Designing a minibinder against a clostridial Mor transcription activator domain-containing protein

The binder covers a surface of helices and loops on the target, a Mor transcription activator domain-containing protein from Clostridia. Aromatic and aliphatic side chains lie there among lysines and arginines. All structures and binding outcomes here are model predictions, not experimental findings.

Target sequence: MKRENYNGIYSDMYEVLGEDVTKKIYEYYKGQQINFPMRLYSKEYMIKYISDKYNGKNIKELSRSLGYTEKWIKILINRYKINSNREEEKVQNHN

Starting binder, 93 residues: SAEKQRIIDRIIERYIREGELSAEGFDRFLDELEDAGMSDIEMAEAAEKFAARVLQLMKELGIPYPFENANPQDFFENMSPENAARVAAYANQ

The two are predicted to dock like this:
Amino acid sequence: MKRENYNGIYSDMYEVLGEDVTKKIYEYYKGQQINFPMRLYSKEYMIKYISDKYNGKNIKELSRSLGYTEKWIKILINRYKINSNREEEKVQNHN
Amino acid sequence: SAEKQRIIDRIIERYIREGELSAEGFDRFLDELEDAGMSDIEMAEAAEKFAARVLQLMKELGIPYPFENANPQDFFENMSPENAARVAAYANQ
């Protein structure tokens, strides 16, 4: 089936994704108004990602990886009460 | 406190009237709250209130916005300039 035989956006999808994926999108979503979120992953996954990776010292890395500001990462950590997985403990020395 | 809530409400309504409803506008909103002495928890709650208020206005306008369950940063990240302008115009009537 040629690209030009597909209607509207399905023609573009065929070119990028191929016929099989395009037909599945048509089958499951035809006639729907779809808003594509800017984020691929869910809020739940994002919280889990931070929870799994946060070590008390890596907010800059989390900021880069997730595309949030460091301020927003800090706010999320406090909002969801995320504890450090690898926080270094300072040992109190007796003289 | 009631005073902190009045400050938060005034800032929220100003951002709405000015159309500062993008991800970048949200970053400035958080900076302003931090400068006003809000804690991280107070900023998170204010952010949720801001998003909820904008969503209410979008519903009144009949604008479909299926991001009500997103965290506030993601909520504003999805905001188009066109919808931001519509919400601002509505708020300024």

Edits are made to the binder. Each variant is built on and compared with the current lead, initially the starting design.

Variant 1. P72L replaces binder Pro72, which begins helix 4 and rests against target Trp72. If P72L goes ahead, the current lead is predicted to remain by far the better binder. Leucine still touches Trp72, but the binder's preceding loop rearranges its contacts and loses a backbone hydrogen bond to target Lys43. Proline's rigidity may hold this junction in shape.

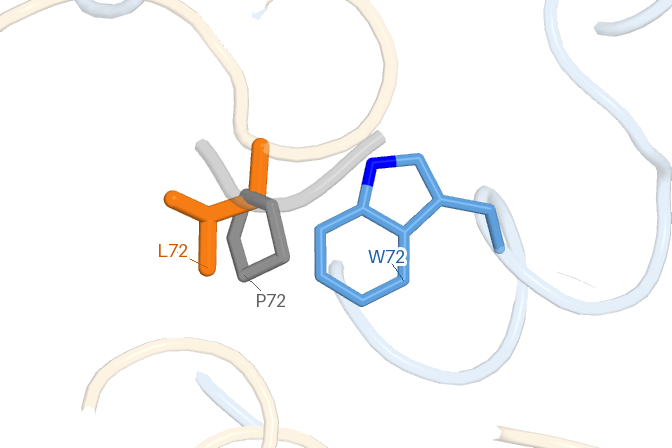
P72L beside target Trp72, with the old side chain in gray, the new one in orange and the target in blue. These views use one predicted model apiece and draw its polar contacts as dashes; a bond that most other predictions lack is treated as absent in the text.

Variant 2. F26R changes Phe26 in binder helix 2, another partner of target Trp72. The predicted verdict is a large loss. No reliable binding pose emerges. A charged side chain may be hard to accommodate where a nonpolar ring sat.

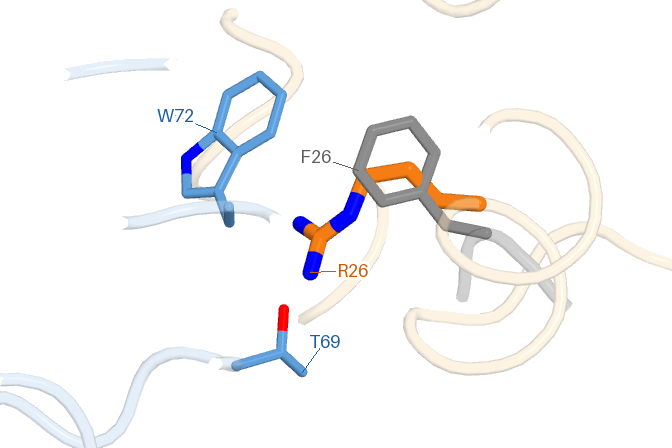
F26R with target Thr69 and Trp72.

Variant 3. N78E alters Asn78 in binder helix 4, which lies against target Met38 and hydrogen-bonds to its backbone. The N78E variant is predicted to bind worse. Glutamate keeps both contacts, while the binder's loop loses hydrogen bonds to target Lys43 and Trp72. The cost may be indirect, as the local contacts do not explain it.

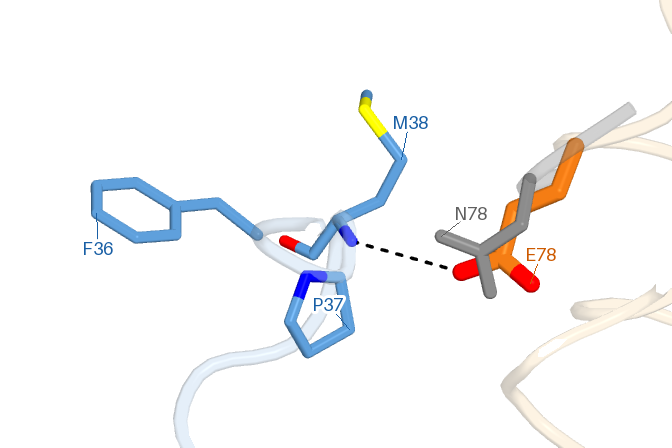
N78E with target Phe36, Pro37 and Met38.

Variant 4. N69Y replaces Asn69 in the binder's loop, which makes the backbone hydrogen bond to target Lys43. Taken on its own, N69Y appears to disfavor predicted binding. Tyrosine finds no lasting partner, and neighboring binder Ala70 touches Lys43 instead. A bulky ring may suit this turn less well than a short polar group.

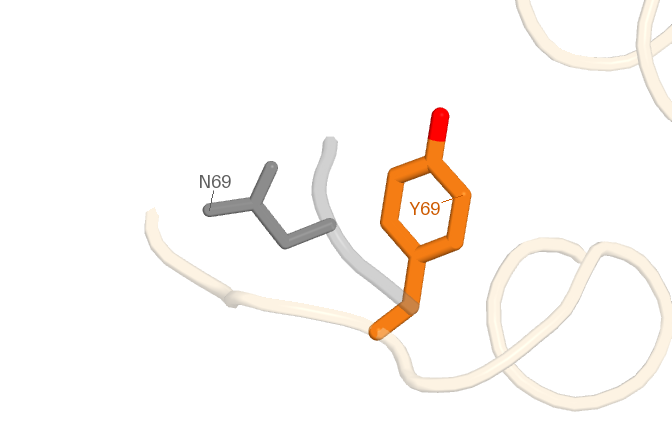
N69Y, with the old binder overlaid on the new pose and no target residue near enough to draw.

Variant 5. P64V changes binder Pro64, a loop residue that only grazes target Gln33. Predicted binding after P64V is essentially unchanged. Valine makes no persistent contact, suggesting a peripheral position. The current lead keeps proline.

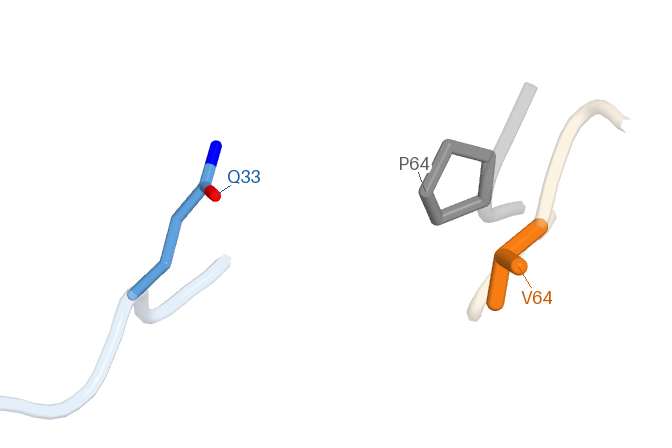
P64V with target Gln33.

Variant 6. F26W+E77Y edits binder Phe26, against target Trp72, and Glu77 in binder helix 4, which touches target Met38 and forms a salt bridge with Arg39. With this pair, the current lead is expected to stay much the better binder. Tryptophan still reaches Trp72, though binder Leu30 no longer does. Tyrosine gives up both glutamate contacts and just brushes target Thr69. Crowding and the lost charge pair are both plausible causes.

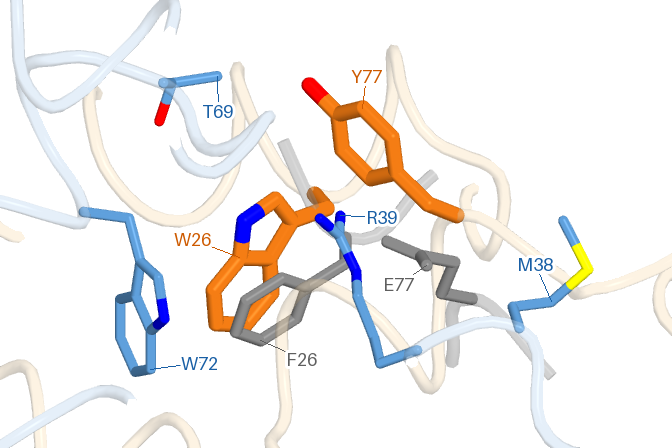
F26W+E77Y with target Met38, Arg39, Thr69 and Trp72.

Variant 7. N71L replaces Asn71 in the binder's loop, which hydrogen-bonds to target Tyr68 and Trp72 and leans on the latter. The predicted verdict is a gain. Leucine settles against target Lys43, Ile47, Leu76 and Tyr80. Burying this largely nonpolar patch probably outweighs losing asparagine's hydrogen bonds and the one from binder Asn69 to Lys43. N71L is carried forward in the current lead.

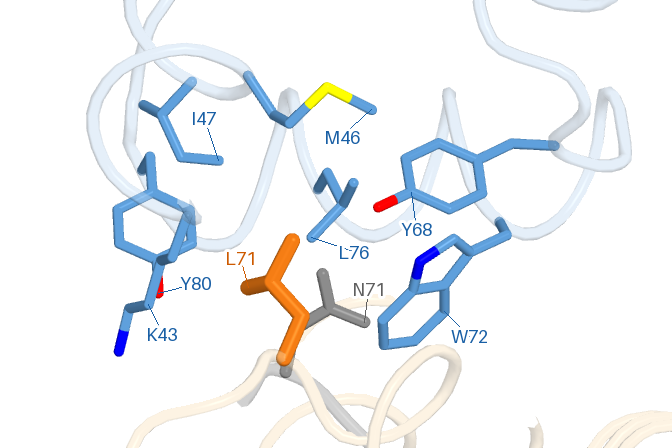
N71L with target Lys43, Met46, Ile47, Tyr68, Trp72, Leu76 and Tyr80.

Variant 8. F26I removes the ring of binder Phe26 from beside target Trp72. The F26I variant is predicted to bind about as well. Isoleucine has no stable target contact, so that ring contact seems dispensable. Set against F26R, this suggests that nonpolar character matters more here. Phenylalanine stays.

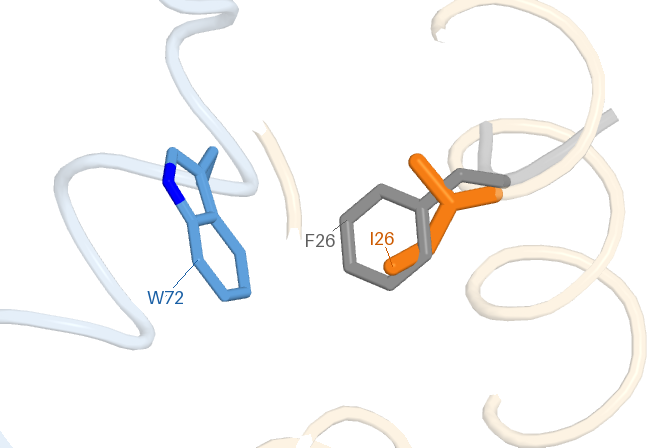
F26I with target Trp72.

Variant 9. L30M changes Leu30 in binder helix 2, which spans target Trp72 and Ile75. By itself, L30M appears to weaken predicted binding. Methionine retains Trp72 but loses Ile75. Leucine's compact branch probably fits between the two better than a flexible, unbranched chain.

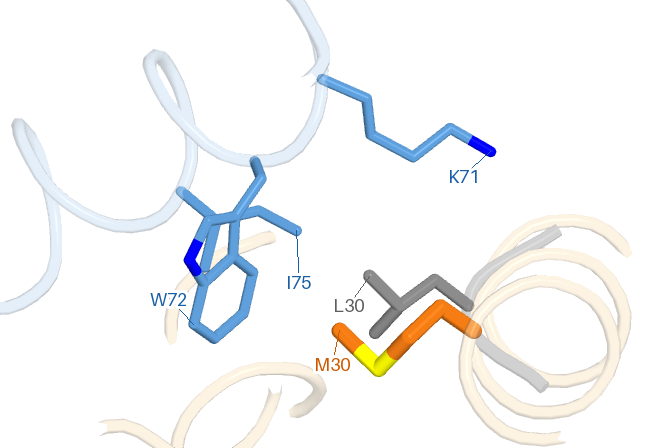
L30M with target Lys71, Trp72 and Ile75.

Variant 10. F26L+L71K edits binder Phe26, against target Trp72, and binder Leu71, against target Lys43, Ile47, Leu76 and Tyr80. Predicted binding after the pair is sharply reduced. The complex has no dependable pose. Since position 26 tolerates isoleucine, suspicion falls on placing a positive charge in a nonpolar patch beside Lys43, though neither edit is tested alone.

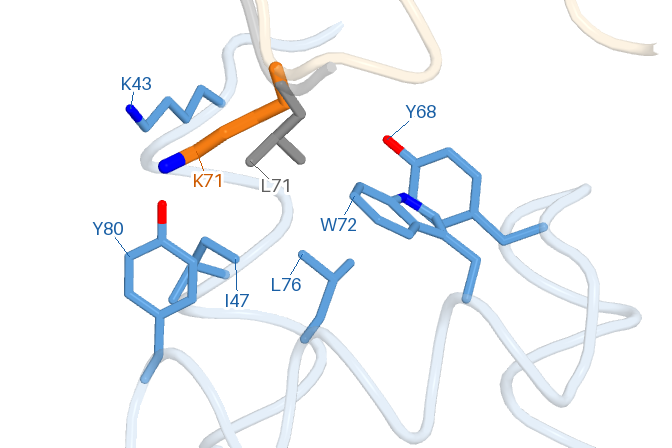
L71K, overlaid on the earlier design's pose, with target Lys43, Ile47, Tyr68, Trp72, Leu76 and Tyr80.

Variant 11. E48D+F67I changes Glu48 in binder helix 3, salt-bridged to target Arg79, and Phe67 in the binder's loop, which rests on target Pro37. If both go ahead, the current lead is predicted to remain the better binder. Aspartate keeps the salt bridge and isoleucine still meets Pro37, so the contacts leave the loss unexplained.

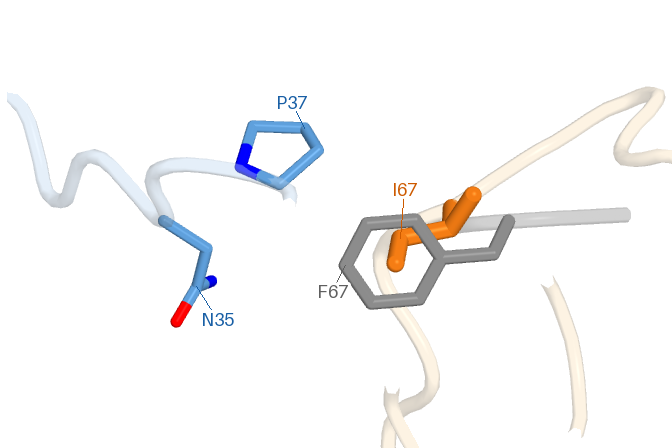
F67I with target Asn35 and Pro37.

Variant 12. L30Y puts an aromatic ring in place of binder Leu30, between target Trp72 and Ile75. The computed verdict is a large loss. No trustworthy pose is found. Tyrosine is probably too bulky for this site, consistent with the close fit suggested by L30M.

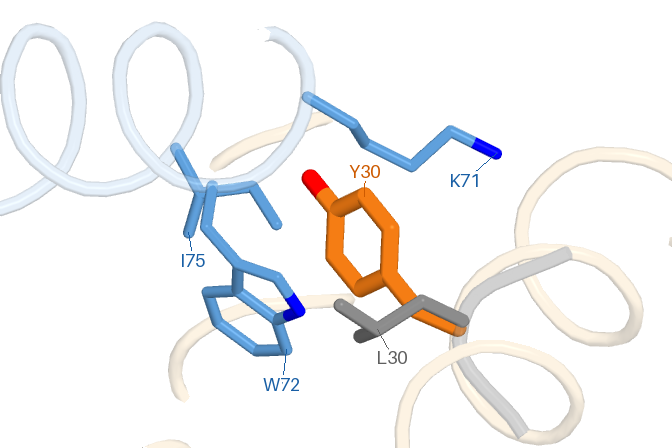
L30Y with target Lys71, Trp72 and Ile75.

Variant 13. F26R+D74Y edits binder Phe26, beside target Trp72, and Asp74 in binder helix 4, which sits against target Arg39 and Tyr68, making a salt bridge and a hydrogen bond respectively. This variant is predicted to bind far worse. Again the pose is uncertain. F26R alone does the same in the starting design, so little can be inferred about D74Y.

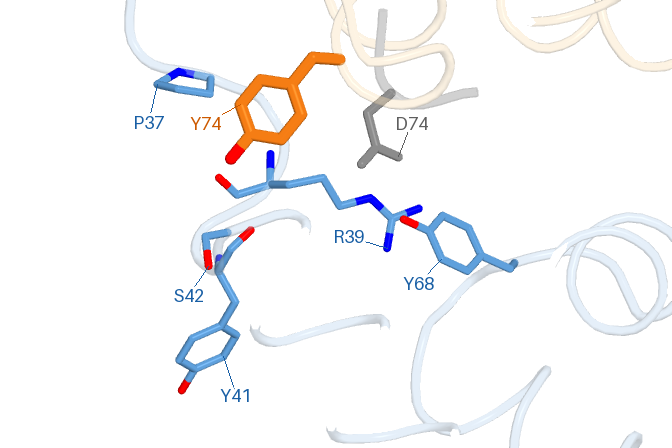
D74Y, overlaid on the earlier design's pose, with target Pro37, Arg39, Tyr41, Ser42 and Tyr68.

Variant 14. L30W+E34N changes two residues in binder helix 2: Leu30, against target Trp72 and Ile75, and Glu34, salt-bridged to target Lys71. Taken together, the edits appear to disfavor predicted binding strongly. The binder shifts, with tryptophan lying on target Lys71, Lys74 and Ile75. Asparagine has no regular partner, and binder Asp31 also loses its bridge to Lys71, although Asp27 gains one. The large ring may displace the helix, but the removed charge could also contribute.

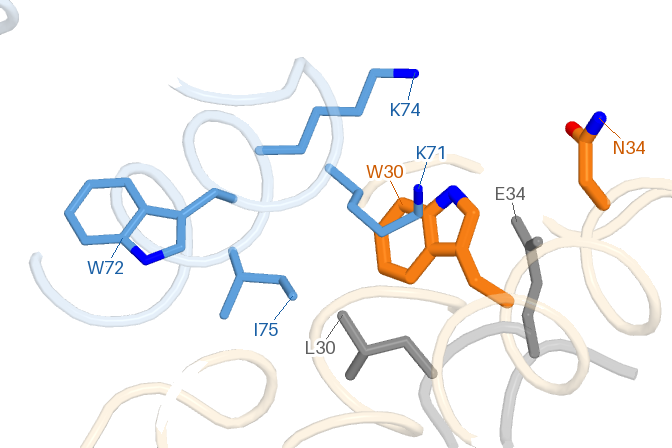
L30W+E34N with target Lys71, Trp72, Lys74 and Ile75.

Variant 15. E77F+N78W replaces binder Glu77, salt-bridged to target Arg39, and binder Asn78, hydrogen-bonded to the backbone of target Met38. Both also touch Met38. Predicted binding after the pair is greatly reduced. Phenylalanine stays on Met38 and tryptophan reaches target Asn35 and Pro37, but both polar interactions disappear. Added packing seems a poor substitute for them.

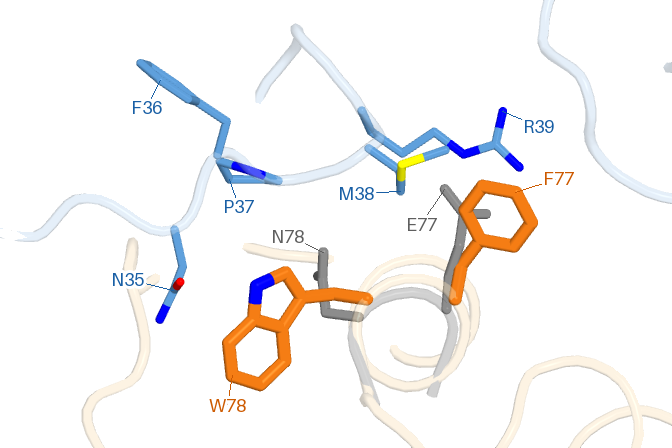
E77F+N78W with target Asn35, Phe36, Pro37, Met38 and Arg39.

Variant 16. N69D+Q73Y edits binder Asn69, now only skimming target Lys43, and Gln73 in binder helix 4, which lies against target Tyr68 and Trp72. If the pair goes ahead, the current lead is predicted to be outperformed. Aspartate restores the backbone hydrogen bond to Lys43, and tyrosine meets both target rings, while binder Leu71 loses touch with target Ile47. Negative charge near the lysine and broader aromatic packing may each help, but their shares cannot be separated. Both edits join N71L in the current lead.

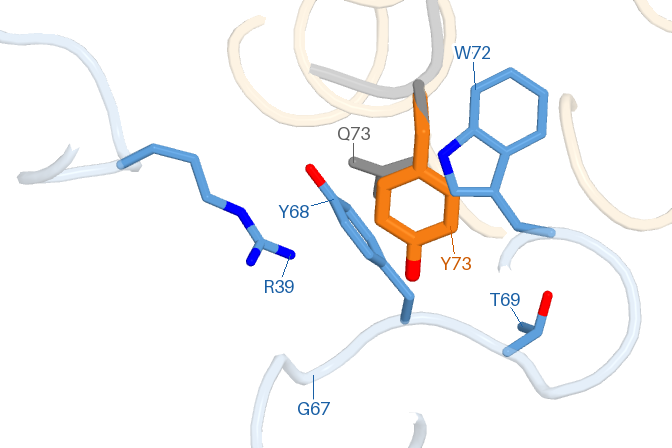
Q73Y with target Arg39, Gly67, Tyr68, Thr69 and Trp72.

Variant 17. L71W enlarges binder Leu71, now against target Lys43, Leu76 and Tyr80. The predicted verdict is neutral. Tryptophan also reaches target Met46, Ile47, Tyr68 and Trp72 and hydrogen-bonds to Tyr80. However, binder Leu30 leaves Trp72 and binder Asp74 loses its salt bridge with target Arg39, which may cancel the benefit. Leucine stays.

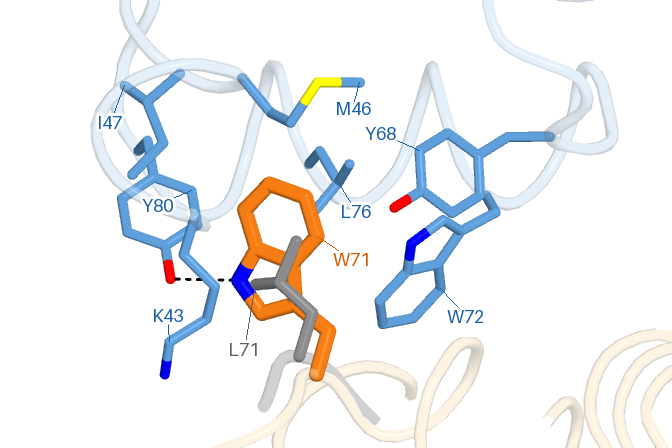
L71W with target Lys43, Met46, Ile47, Tyr68, Trp72, Leu76 and Tyr80.

Variant 18. D27E lengthens Asp27 in binder helix 2, which scarcely reaches target Thr69. The D27E variant is predicted to bind about as well. Glutamate touches Thr69 and hydrogen-bonds to it, but such a bond may offer little over one with water. The current lead keeps aspartate.

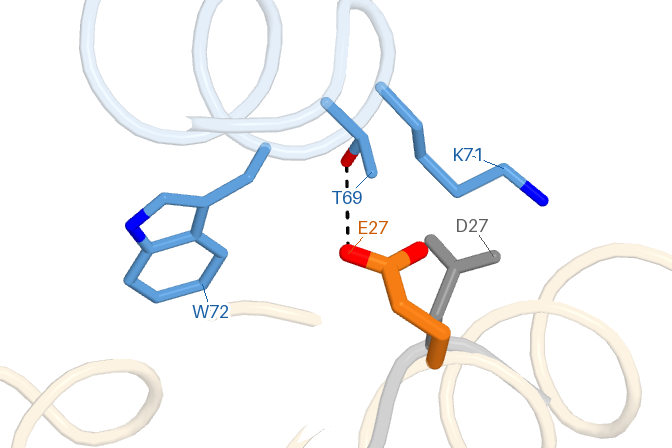
D27E with target Thr69, Lys71 and Trp72.

Variant 19. M43F+F67V changes Met43 in binder helix 3, against target Ile75, and binder Phe67, against target Asn35 and Pro37. As a pair, they appear to disfavor predicted binding strongly. The pose moves: the new phenylalanine lies on target Lys71, Lys74 and Ile75, valine makes no lasting contact, and binder Phe26 and Leu30 both leave target Trp72. Extra bulk at 43, lost support at 67, or both could be responsible.

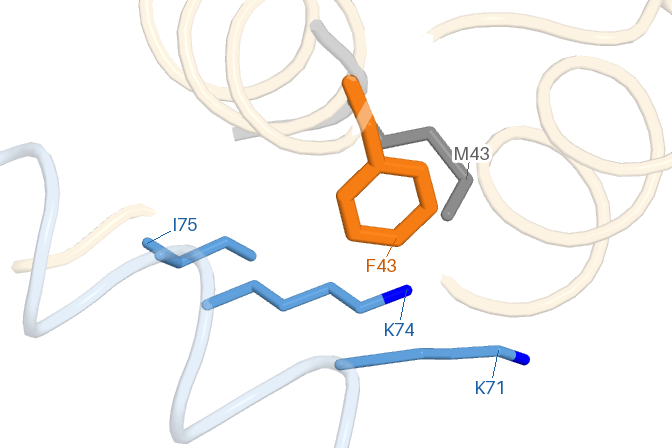
M43F with target Lys71, Lys74 and Ile75, the old binder overlaid on the new pose.

The best design overall is variant 16, carrying N69D+N71L+Q73Y. It is predicted to bind far better than the starting design, with a confidently modelled interface.

Final binder sequence: SAEKQRIIDRIIERYIREGELSAEGFDRFLDELEDAGMSDIEMAEAAEKFAARVLQLMKELGIPYPFEDALPYDFFENMSPENAARVAAYANQ

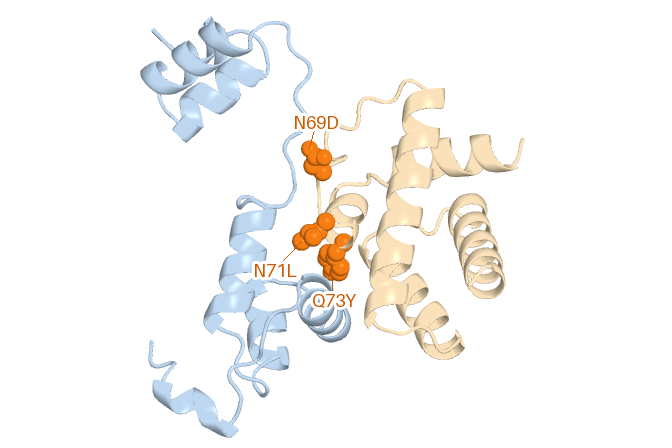
The final complex, with the target in pale blue, the binder in pale orange and the side chains that differ from the start as orange spheres.

The predictions favor a close nonpolar fit around target Trp72 and Ile75: leucine at binder position 30 and proline at 72, with Met43 and Tyr73 alongside. Binder position 26 accepts phenylalanine or isoleucine. The target patch around Leu76 and Tyr80 favors a hydrophobic residue at binder position 71, where leucine suffices and tryptophan adds no predicted benefit.

Around this core, the favored design pairs acidic binder residues with basic target ones: Asp31 and Glu34 with Lys71, Glu48 with Arg79, and Asp74 and Glu77 with Arg39. Binder Asp69 bonds through its backbone to target Lys43, binder Asn78 bonds to the backbone of target Met38, and binder Phe67 covers target Asn35 and Pro37. Many of these positions are tested only in pairs or not at all, so their individual weight is uncertain.

The predictions argue against arginine at binder position 26, leucine at 72, glutamate at 78, methionine at 30, and tyrosine at 30 or 69. On the evidence of paired edits, they also discourage lysine at 71, smaller side chains at 67, and aromatic replacements at 43, 77 and 78. Extra contacts alone do not improve predicted binding, particularly when they come at the expense of existing packing or salt bridges.